# Fitting a minibinder to a DUF4363 family protein from Evansella

A greasy helix offers few chemical landmarks: one leucine or isoleucine looks much like the next, so a binder must find its place by shape and by the occasional polar group. The target here, a DUF4363 family protein from Evansella, poses that problem with a hydrophobic stretch flanked by charged and aromatic residues.

Target sequence: MMERVINSKTAKVLLTIFIIAGISWWHSAAETADNPLSRQADRVMESIDKENWDEAKREVVQLREEFERKRWFMELFGPTEHVTVTRYNLISLVEAVHGENKTESKQLLAKVKGRLNEFVVF

Starting minibinder, 89 residues: SLESEVFVAPARFAVDELEKAANRIMASPKPSFLLLRLLIAVADIIIDSIIEDLNDNPDDSEEIKKQKRYLLKRAKEIKEKIEEYIKNN

Modelled complex:
């Protein structure tokens, strides 16, 4: 067996090349994937635009619940303060939607949606 | 030696790819700290392998040793850049 050509250190380096390729692929896939929270935010915006407050109220609660369910993932290795700011803006958004305040609801939803695009979420 | 040339090419490629991946993720609007921490672990493997190869080949020409030490320096700098990024973000 010719171990002098493929030794332990060379094998480790070859392995790192494949791992880096996998990391790069994962990153590219994450950059192009639709964020499920962003899709839910779009549904809320549509309902607010149509002034369908019954639907908007249900959808904004669903957005908050889904955000909280995925918060651990967004905080795992990401910027915790950005997640915290989004959480507080989302709480305010729920109140604005329940108050049926179209202008305030759209402003807060834009802030939430802008931050959601900064997170890697599947 | 021929053994040293067999190691240097894949090591250079690995360091180049590590640098590209690190810079791309750090420049991203969606930086994944999980992926950056994985790159740090990968950098450590590359660094340790280069050090081992230098120790295993004391009779390498000075030119080959310079190439290996340059790759080692680059790998360490990339690792430090990632660590600094995580600390400041």

All structures and outcomes below come from computer prediction, and none has been tested experimentally.

At the start, binder helices 1 and 2 lie along the target from Lys9 to His27, with their connecting loop near target Glu31 and Asn117. Each mutant is built on the best design so far and compared with it. Mutations always refer to the binder.

## 1. Ala14Gln + Glu52Gln

Predicted affinity falls sharply. Ala14, in helix 1, lay against target Ile17, and Glu52, in helix 2, formed a salt bridge with target Lys12. Crowding a hydrophobic contact or removing a charge could each hurt, but the mutant cannot be placed reliably enough to tell.

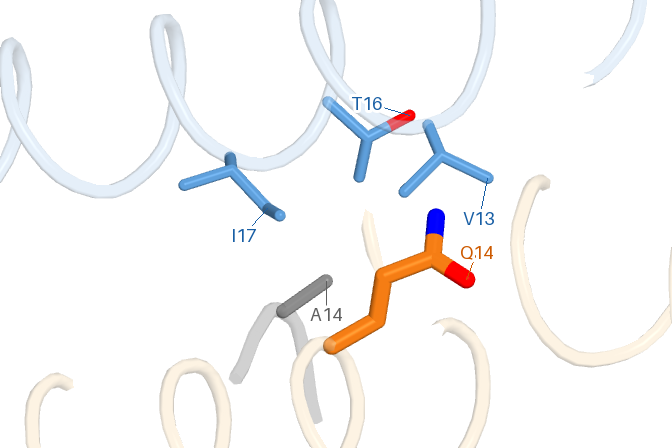
Ala14Gln beside target Val13, Thr16 and Ile17, with the old side chain gray, the new one orange and target residues blue. Each close-up shows one of several predicted models, with close polar atoms joined by dashes; a bond that most other predictions lack is treated as absent in the text.

## 2. Lys30Thr + Phe33Asn + Asp56Gln

This mutant lowers predicted affinity. Phe33 rested on target Gly78, whereas Asn33 finds no lasting partner. Thr30 only grazes target Asn117, and Gln56 trades a salt bridge with target Lys9 for a hydrogen bond and packing. Any of these could contribute.

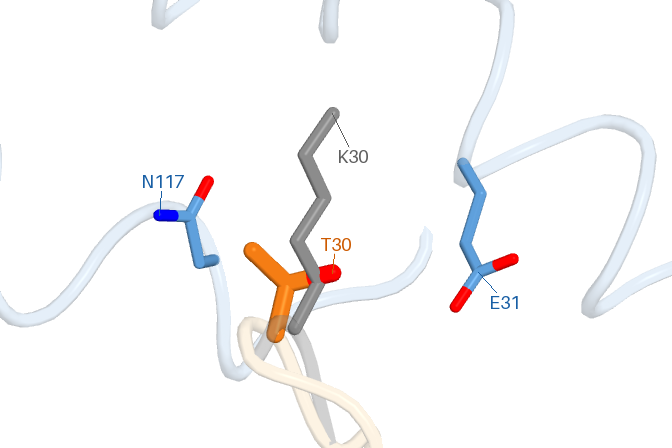
Lys30Thr near target Glu31 and Asn117, with the old binder overlaid on the new pose.

## 3. Phe7Glu + Leu35Phe + Ile46Val

Predicted affinity drops steeply, and no dependable pose emerges. Phe7 covered target Lys9, Thr10 and Val13; Leu35 sat against target Ile23, Trp26 and His27; Ile46 met target Thr16. Charging one hydrophobic contact while resizing two others may disturb the fit all along the helix.

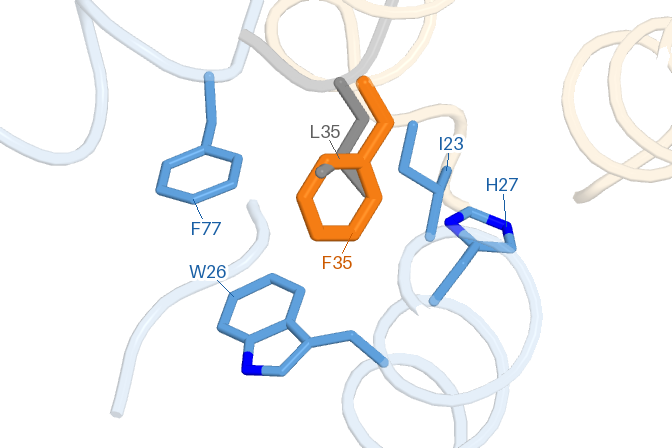
Leu35Phe among target Ile23, Trp26, His27 and Phe77.

## 4. Pro10Gly + Glu17Leu + Ile25Ser + Leu38Tyr

Here predicted affinity falls a long way. Glu17 and Ile25 leaned on target Ile20 and His27 respectively, while Pro10 and Leu38 made only glancing contact. Glycine loosens helices and serine offers little hydrophobic surface, but the mutant's pose is too uncertain to test either explanation.

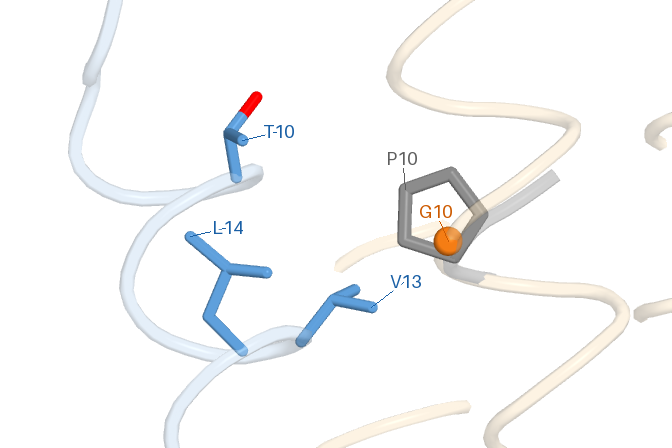
Pro10Gly next to target Thr10, Val13 and Leu14.

## 5. Glu3Ile + Phe13Tyr

Predicted affinity is essentially unchanged, and the starting design stays. Position 3 makes no persistent contact with either side chain. Tyr13 lies on target Ile17 just as phenylalanine did, so its hydroxyl appears to add little.

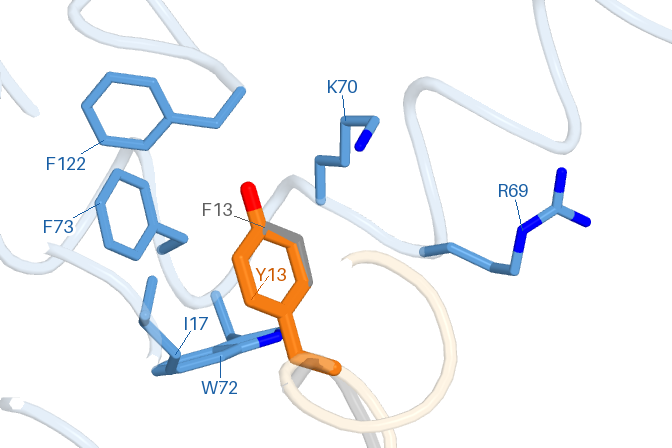
Phe13Tyr with target residues including Ile17, Trp72 and Phe73, the old binder overlaid on the new pose.

## 6. Pro10Val + Pro31Tyr + Arg69Leu

Predicted affinity rises, making this the best design so far. Val10 settles onto target Thr10, Val13 and Leu14, which proline only brushed. In the loop, previously idle position 31 now lays a tyrosine against target Pro79, His82 and Glu118.

Unlike proline, tyrosine has a backbone NH to donate, and a main-chain hydrogen bond with target Glu118 appears. Leu69, in helix 3, stays out of the interface. Both former prolines are plausible sources of the gain.

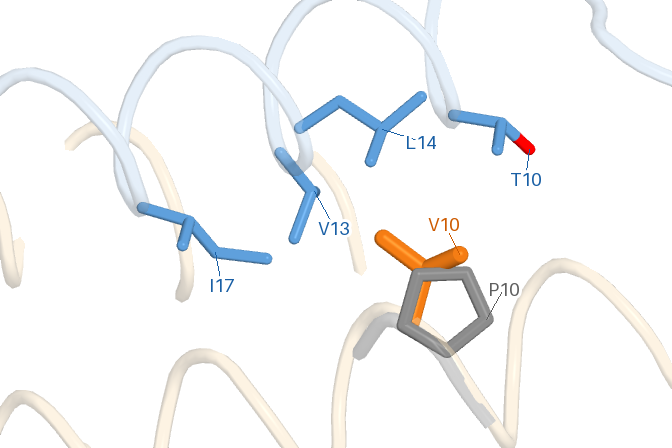
Pro10Val facing target Thr10, Val13, Leu14 and Ile17.

## 7. Ser32Tyr + Ile45Thr

The pair raises predicted affinity, and both mutations are kept. Ser32 rested on target Phe77. Tyr32 spreads across target Trp26, His27, Ala30, Glu31 and Val120 and hydrogen-bonds to Glu31, a ring with a polar tip suiting this mixed surface. Thr45 retains isoleucine's contact with target Thr16, so the tyrosine is the likelier contributor.

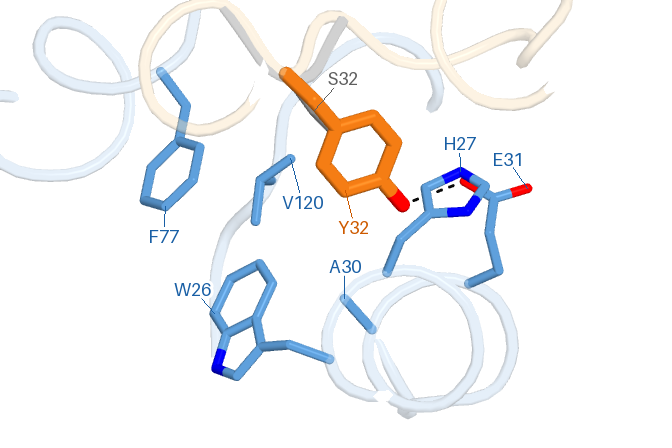
Ser32Tyr among target Trp26, His27, Ala30, Glu31, Phe77 and Val120.

## 8. Tyr32His + Val42Pro

A large fall in predicted affinity follows. His32 keeps the hydrogen bond to target Glu31, but its smaller ring loses target Trp26 and Ala30. Pro42 touches target Thr16, Ile19 and Ile20 as valine did, yet proline may strain the middle of helix 2.

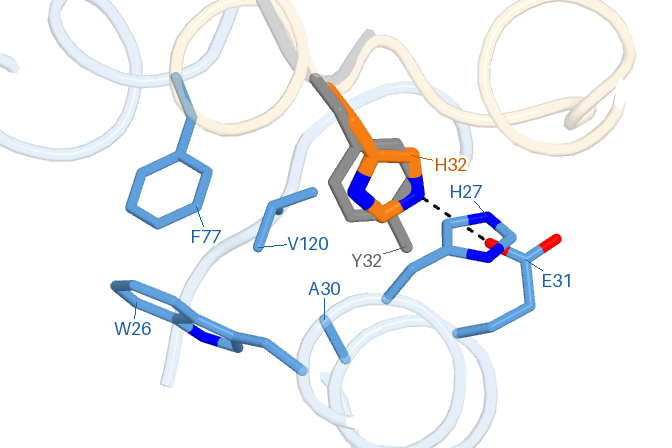
Tyr32His with target Trp26, His27, Ala30, Glu31 and Val120.

## 9. Arg24Lys + Ser28Gly

Predicted affinity falls. Lys24 preserves arginine's packing on target His27, but Gly28 gives up serine's hydrogen bond to target Glu31. Binder Tyr32, Phe33 and Leu34 each lose a contact too, suggesting that a more flexible loop positions them less well.

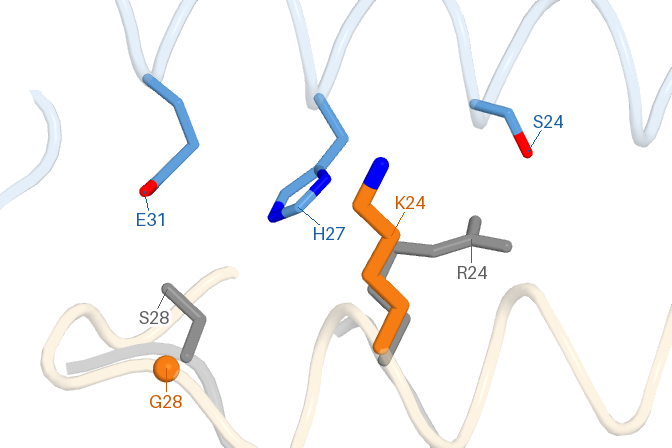
Arg24Lys and Ser28Gly near target Ser24, His27 and Glu31.

## 10. Leu18Trp + Pro29Asn + Tyr32Arg + Val42Asn

Together these cut predicted affinity severely. Arg32 abandons tyrosine's broad footprint for a salt bridge with target Glu118, close to the like charge of target Arg115. Polar Asn42 hydrogen-bonds to the backbone of target Thr16 but loses Ile20. Trp18 gains packing on that isoleucine and Asn29 a backbone bond with target Glu118, apparently too little to compensate.

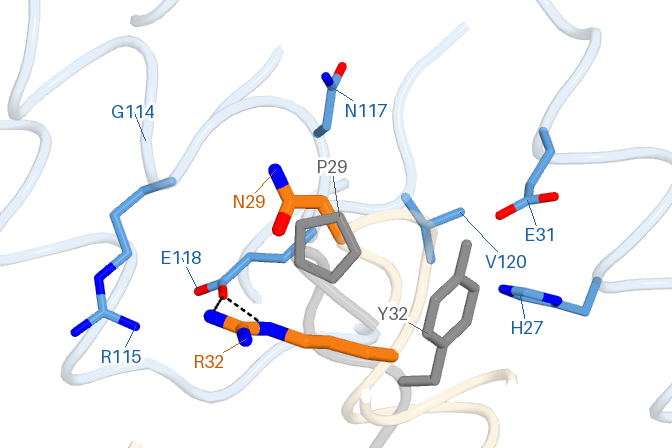
Tyr32Arg and Pro29Asn near target His27, Glu31, Arg115 and Glu118.

## 11. Ala14Glu + Ile25Leu

Predicted affinity declines. Leu25 keeps the contact with target His27. Position 14 moves from target Ile17 to Val13 and Thr16, where glutamate's charge has no counterpart. Binder Phe7 also slips off target Lys9 and Thr10, so the larger side chain may unseat this end of helix 1.

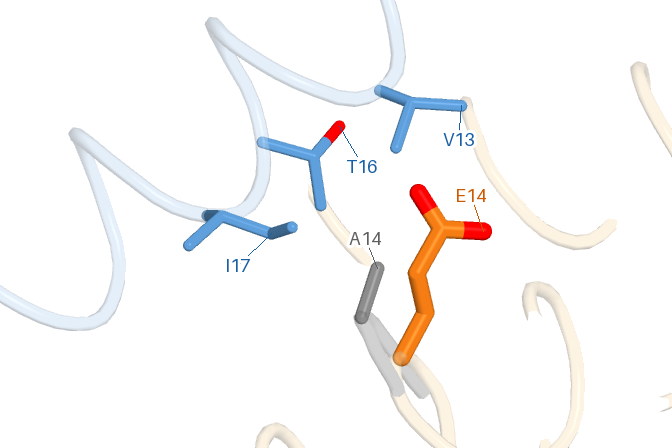
Ala14Glu beside target Val13, Thr16 and Ile17.

## 12. Phe7Thr + Phe33Tyr + Leu34Ile + Arg37Gln

The result is lower predicted affinity. Thr7 replaces broad aromatic packing with a hydrogen bond to target Thr10. Tyr33 keeps its backbone bond to target Phe77 but stops packing on Phe77 and Gly78. Ile34 loses target Leu76, as does Gln37, where arginine only skimmed it. Reduced hydrophobic coverage is a plausible common cause.

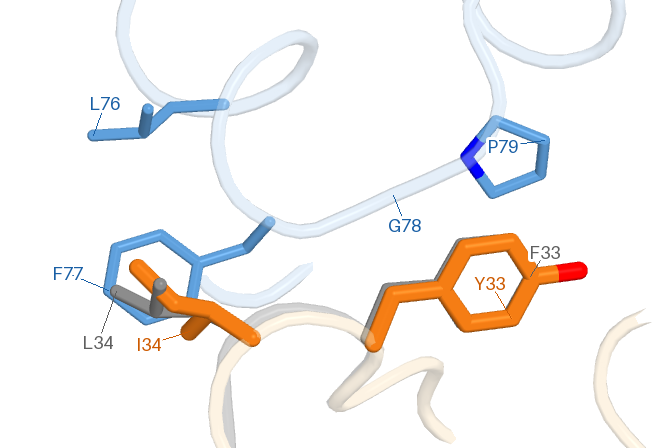
Phe33Tyr and Leu34Ile along target Leu76, Phe77, Gly78 and Pro79.

## 13. Ala14Val + Ala21Val + Pro29Ser + Asn89Ala

Predicted affinity climbs, and all four mutations carry forward. Val14 shifts its packing from target Ile17 to Val13, while Val21 presses on target Ile20 and Ser24, which alanine scarcely reached. Ser29 and Ala89 remain peripheral.

Nearby, binder Arg24 gains hydrogen bonds to target Ser24, and binder Ser28 switches from target Glu31 to His27. Modest hydrophobic growth may improve the fit of helix 1, though no mutation is tested alone.

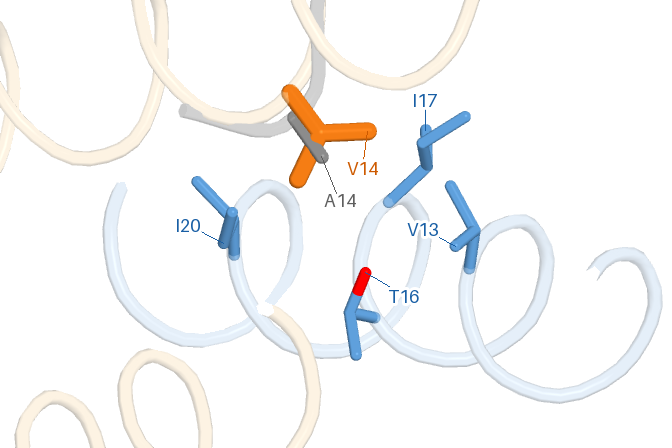
Ala14Val with target Val13, Thr16, Ile17 and Ile20.

## 14. Phe7Met + Ser28His + Leu35Lys

Predicted affinity plunges. Lys35 hydrogen-bonds to target His27 but loses Phe77, and it brings a charge beside target Ile23 and Trp26, where shedding water is probably costly. Met7 exchanges target Lys9 for Thr10, and His28 retains serine's hydrogen bond to target His27.

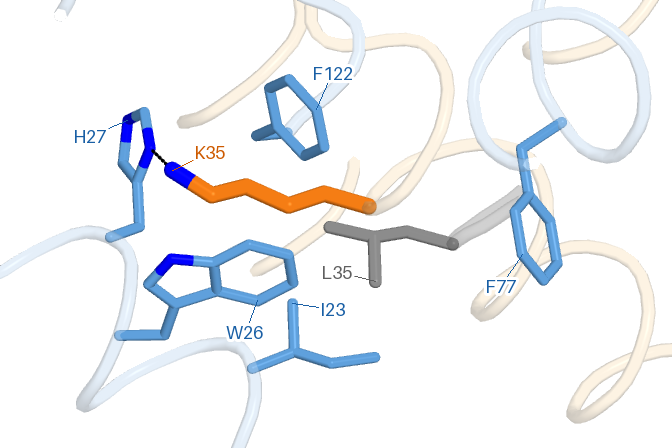
Leu35Lys among target Ile23, Trp26, His27, Phe77 and Phe122.

## 15. Tyr32Phe + Asn57Asp

Predicted affinity goes down. Phe32 covers much of the same surface as tyrosine, but loses the hydrogen bond to target Glu31, the backbone bond to Phe77 and the packing on Trp26. Position 57 merely gives up a faint contact with target Lys9, which suggests that the tyrosine hydroxyl matters.

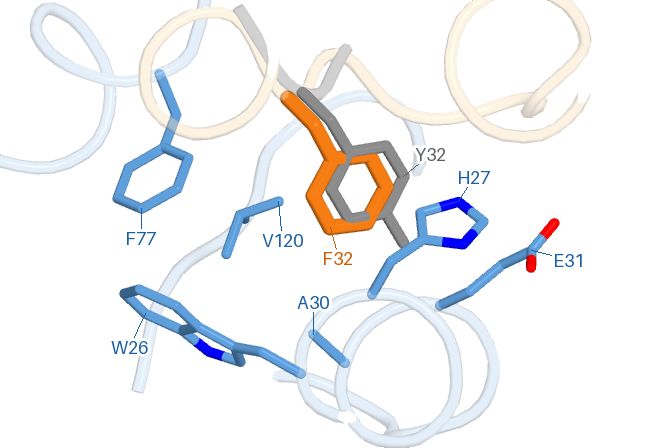
Tyr32Phe with target Trp26, His27, Ala30, Glu31 and Phe77.

## 16. Tyr32His + Ser49Ala

The fall in predicted affinity is large. His32 again keeps the bond to target Glu31 while losing Trp26 and Ala30. Ala49 gains packing on target Lys9 and Lys12, but three helix 1 residues lose contacts. With mutant 8, this suggests that hydrogen bonding cannot replace tyrosine's reach.

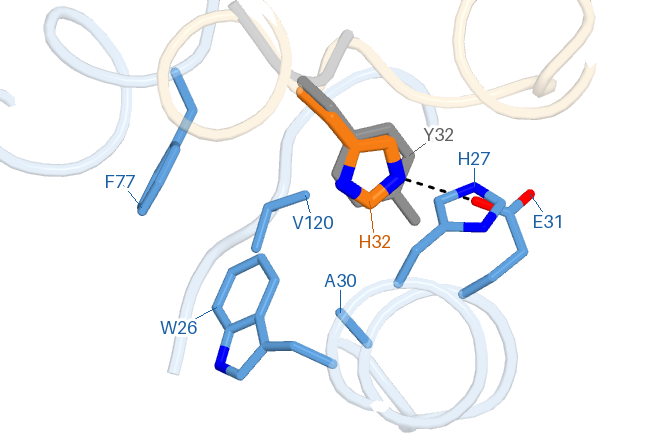
Tyr32His near target Trp26, His27, Glu31, Phe77 and Val120.

## 17. Val10Tyr + Leu18Lys + Leu35Phe + Leu38Phe

This combination sends predicted affinity far down. Phe35 gains target Ala30 but loses Ile23, which Phe38 now covers. Tyr10 still meets target Val13, and Lys18 remains marginal. The pose shifts and binder Arg24 and Ser28 lose hydrogen bonds, as though three new rings are too bulky for the original fit.

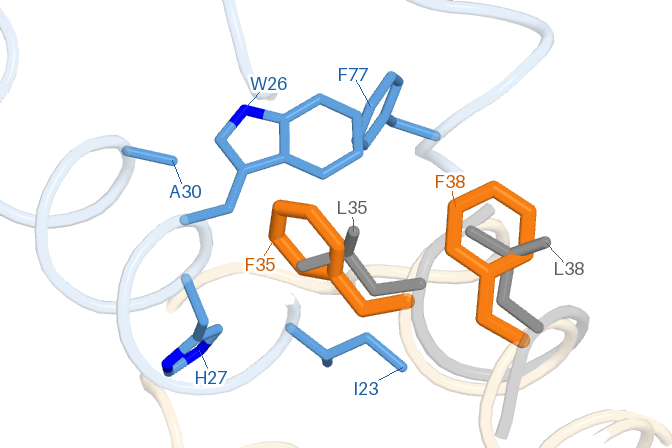
Leu35Phe and Leu38Phe against target Ile23, Trp26, His27, Ala30 and Phe77.

## 18. Val14Phe + Phe33Trp + Leu38His

Predicted affinity falls heavily. Phe14 adds target Thr16 and Ile17 to valine's contact with Val13, but binder Phe7, Val10 and Phe13 each lose a contact, perhaps because the ring props the helices apart. Trp33 loses target Gly78, and His38, like leucine, hardly reaches target Ile23.

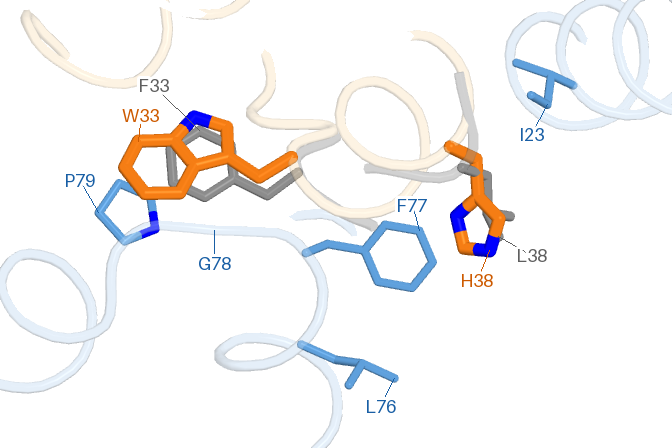
Phe33Trp and Leu38His near target Ile23, Phe77, Gly78 and Pro79.

## The final design and the target's preferences

Mutant 13 is the best overall, with a confidently modelled interface and far higher predicted affinity than the start. It combines Pro10Val + Ala14Val + Ala21Val + Pro29Ser + Pro31Tyr + Ser32Tyr + Ile45Thr + Arg69Leu + Asn89Ala.

Final sequence: SLESEVFVAVARFVVDELEKVANRIMASSKYYFLLLRLLIAVADTIIDSIIEDLNDNPDDSEEIKKQKLYLLKRAKEIKEKIEEYIKNA

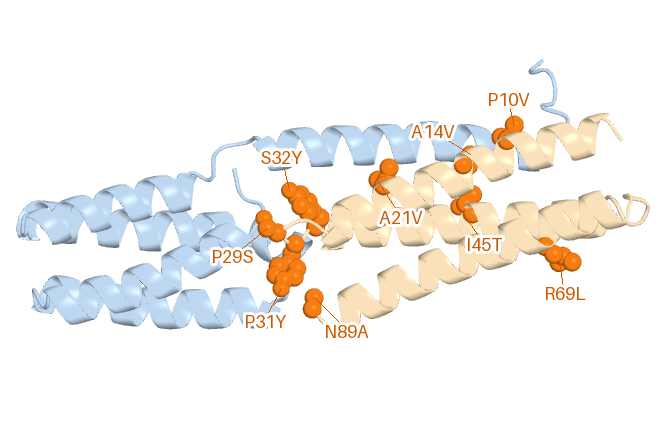
The final complex, with the target pale blue, the binder pale orange and side chains that differ from the start as orange spheres.

Since mutations came in groups, each preference is an inference. Along the target helix from Val13 to Ser24, the predictions favor compact hydrophobic side chains: valine at binder positions 10, 14, 21 and 42. They favor keeping Leu35 against target Ile23, Trp26, His27 and Phe77, and Phe7 against target Lys9 and Val13.

Around the binder's loop, they favor aromatic residues. Tyr31 covers target Pro79, His82 and Glu118, and Phe33 covers target Phe77 to Pro79. Tyr32 has the strongest support, supplying both broad packing and a hydrogen bond to target Glu31. Polar contacts complete the modelled interface, with binder Arg24 and Ser28 bonding to target His27, and binder Asp53 and Asp56 pairing with target Lys9.

The predictions argue against large rings at binder positions 10, 14, 35 and 38, charges at 7, 14 and 35, proline or asparagine at 42, and trading Tyr32 for a residue that offers only part of its chemistry.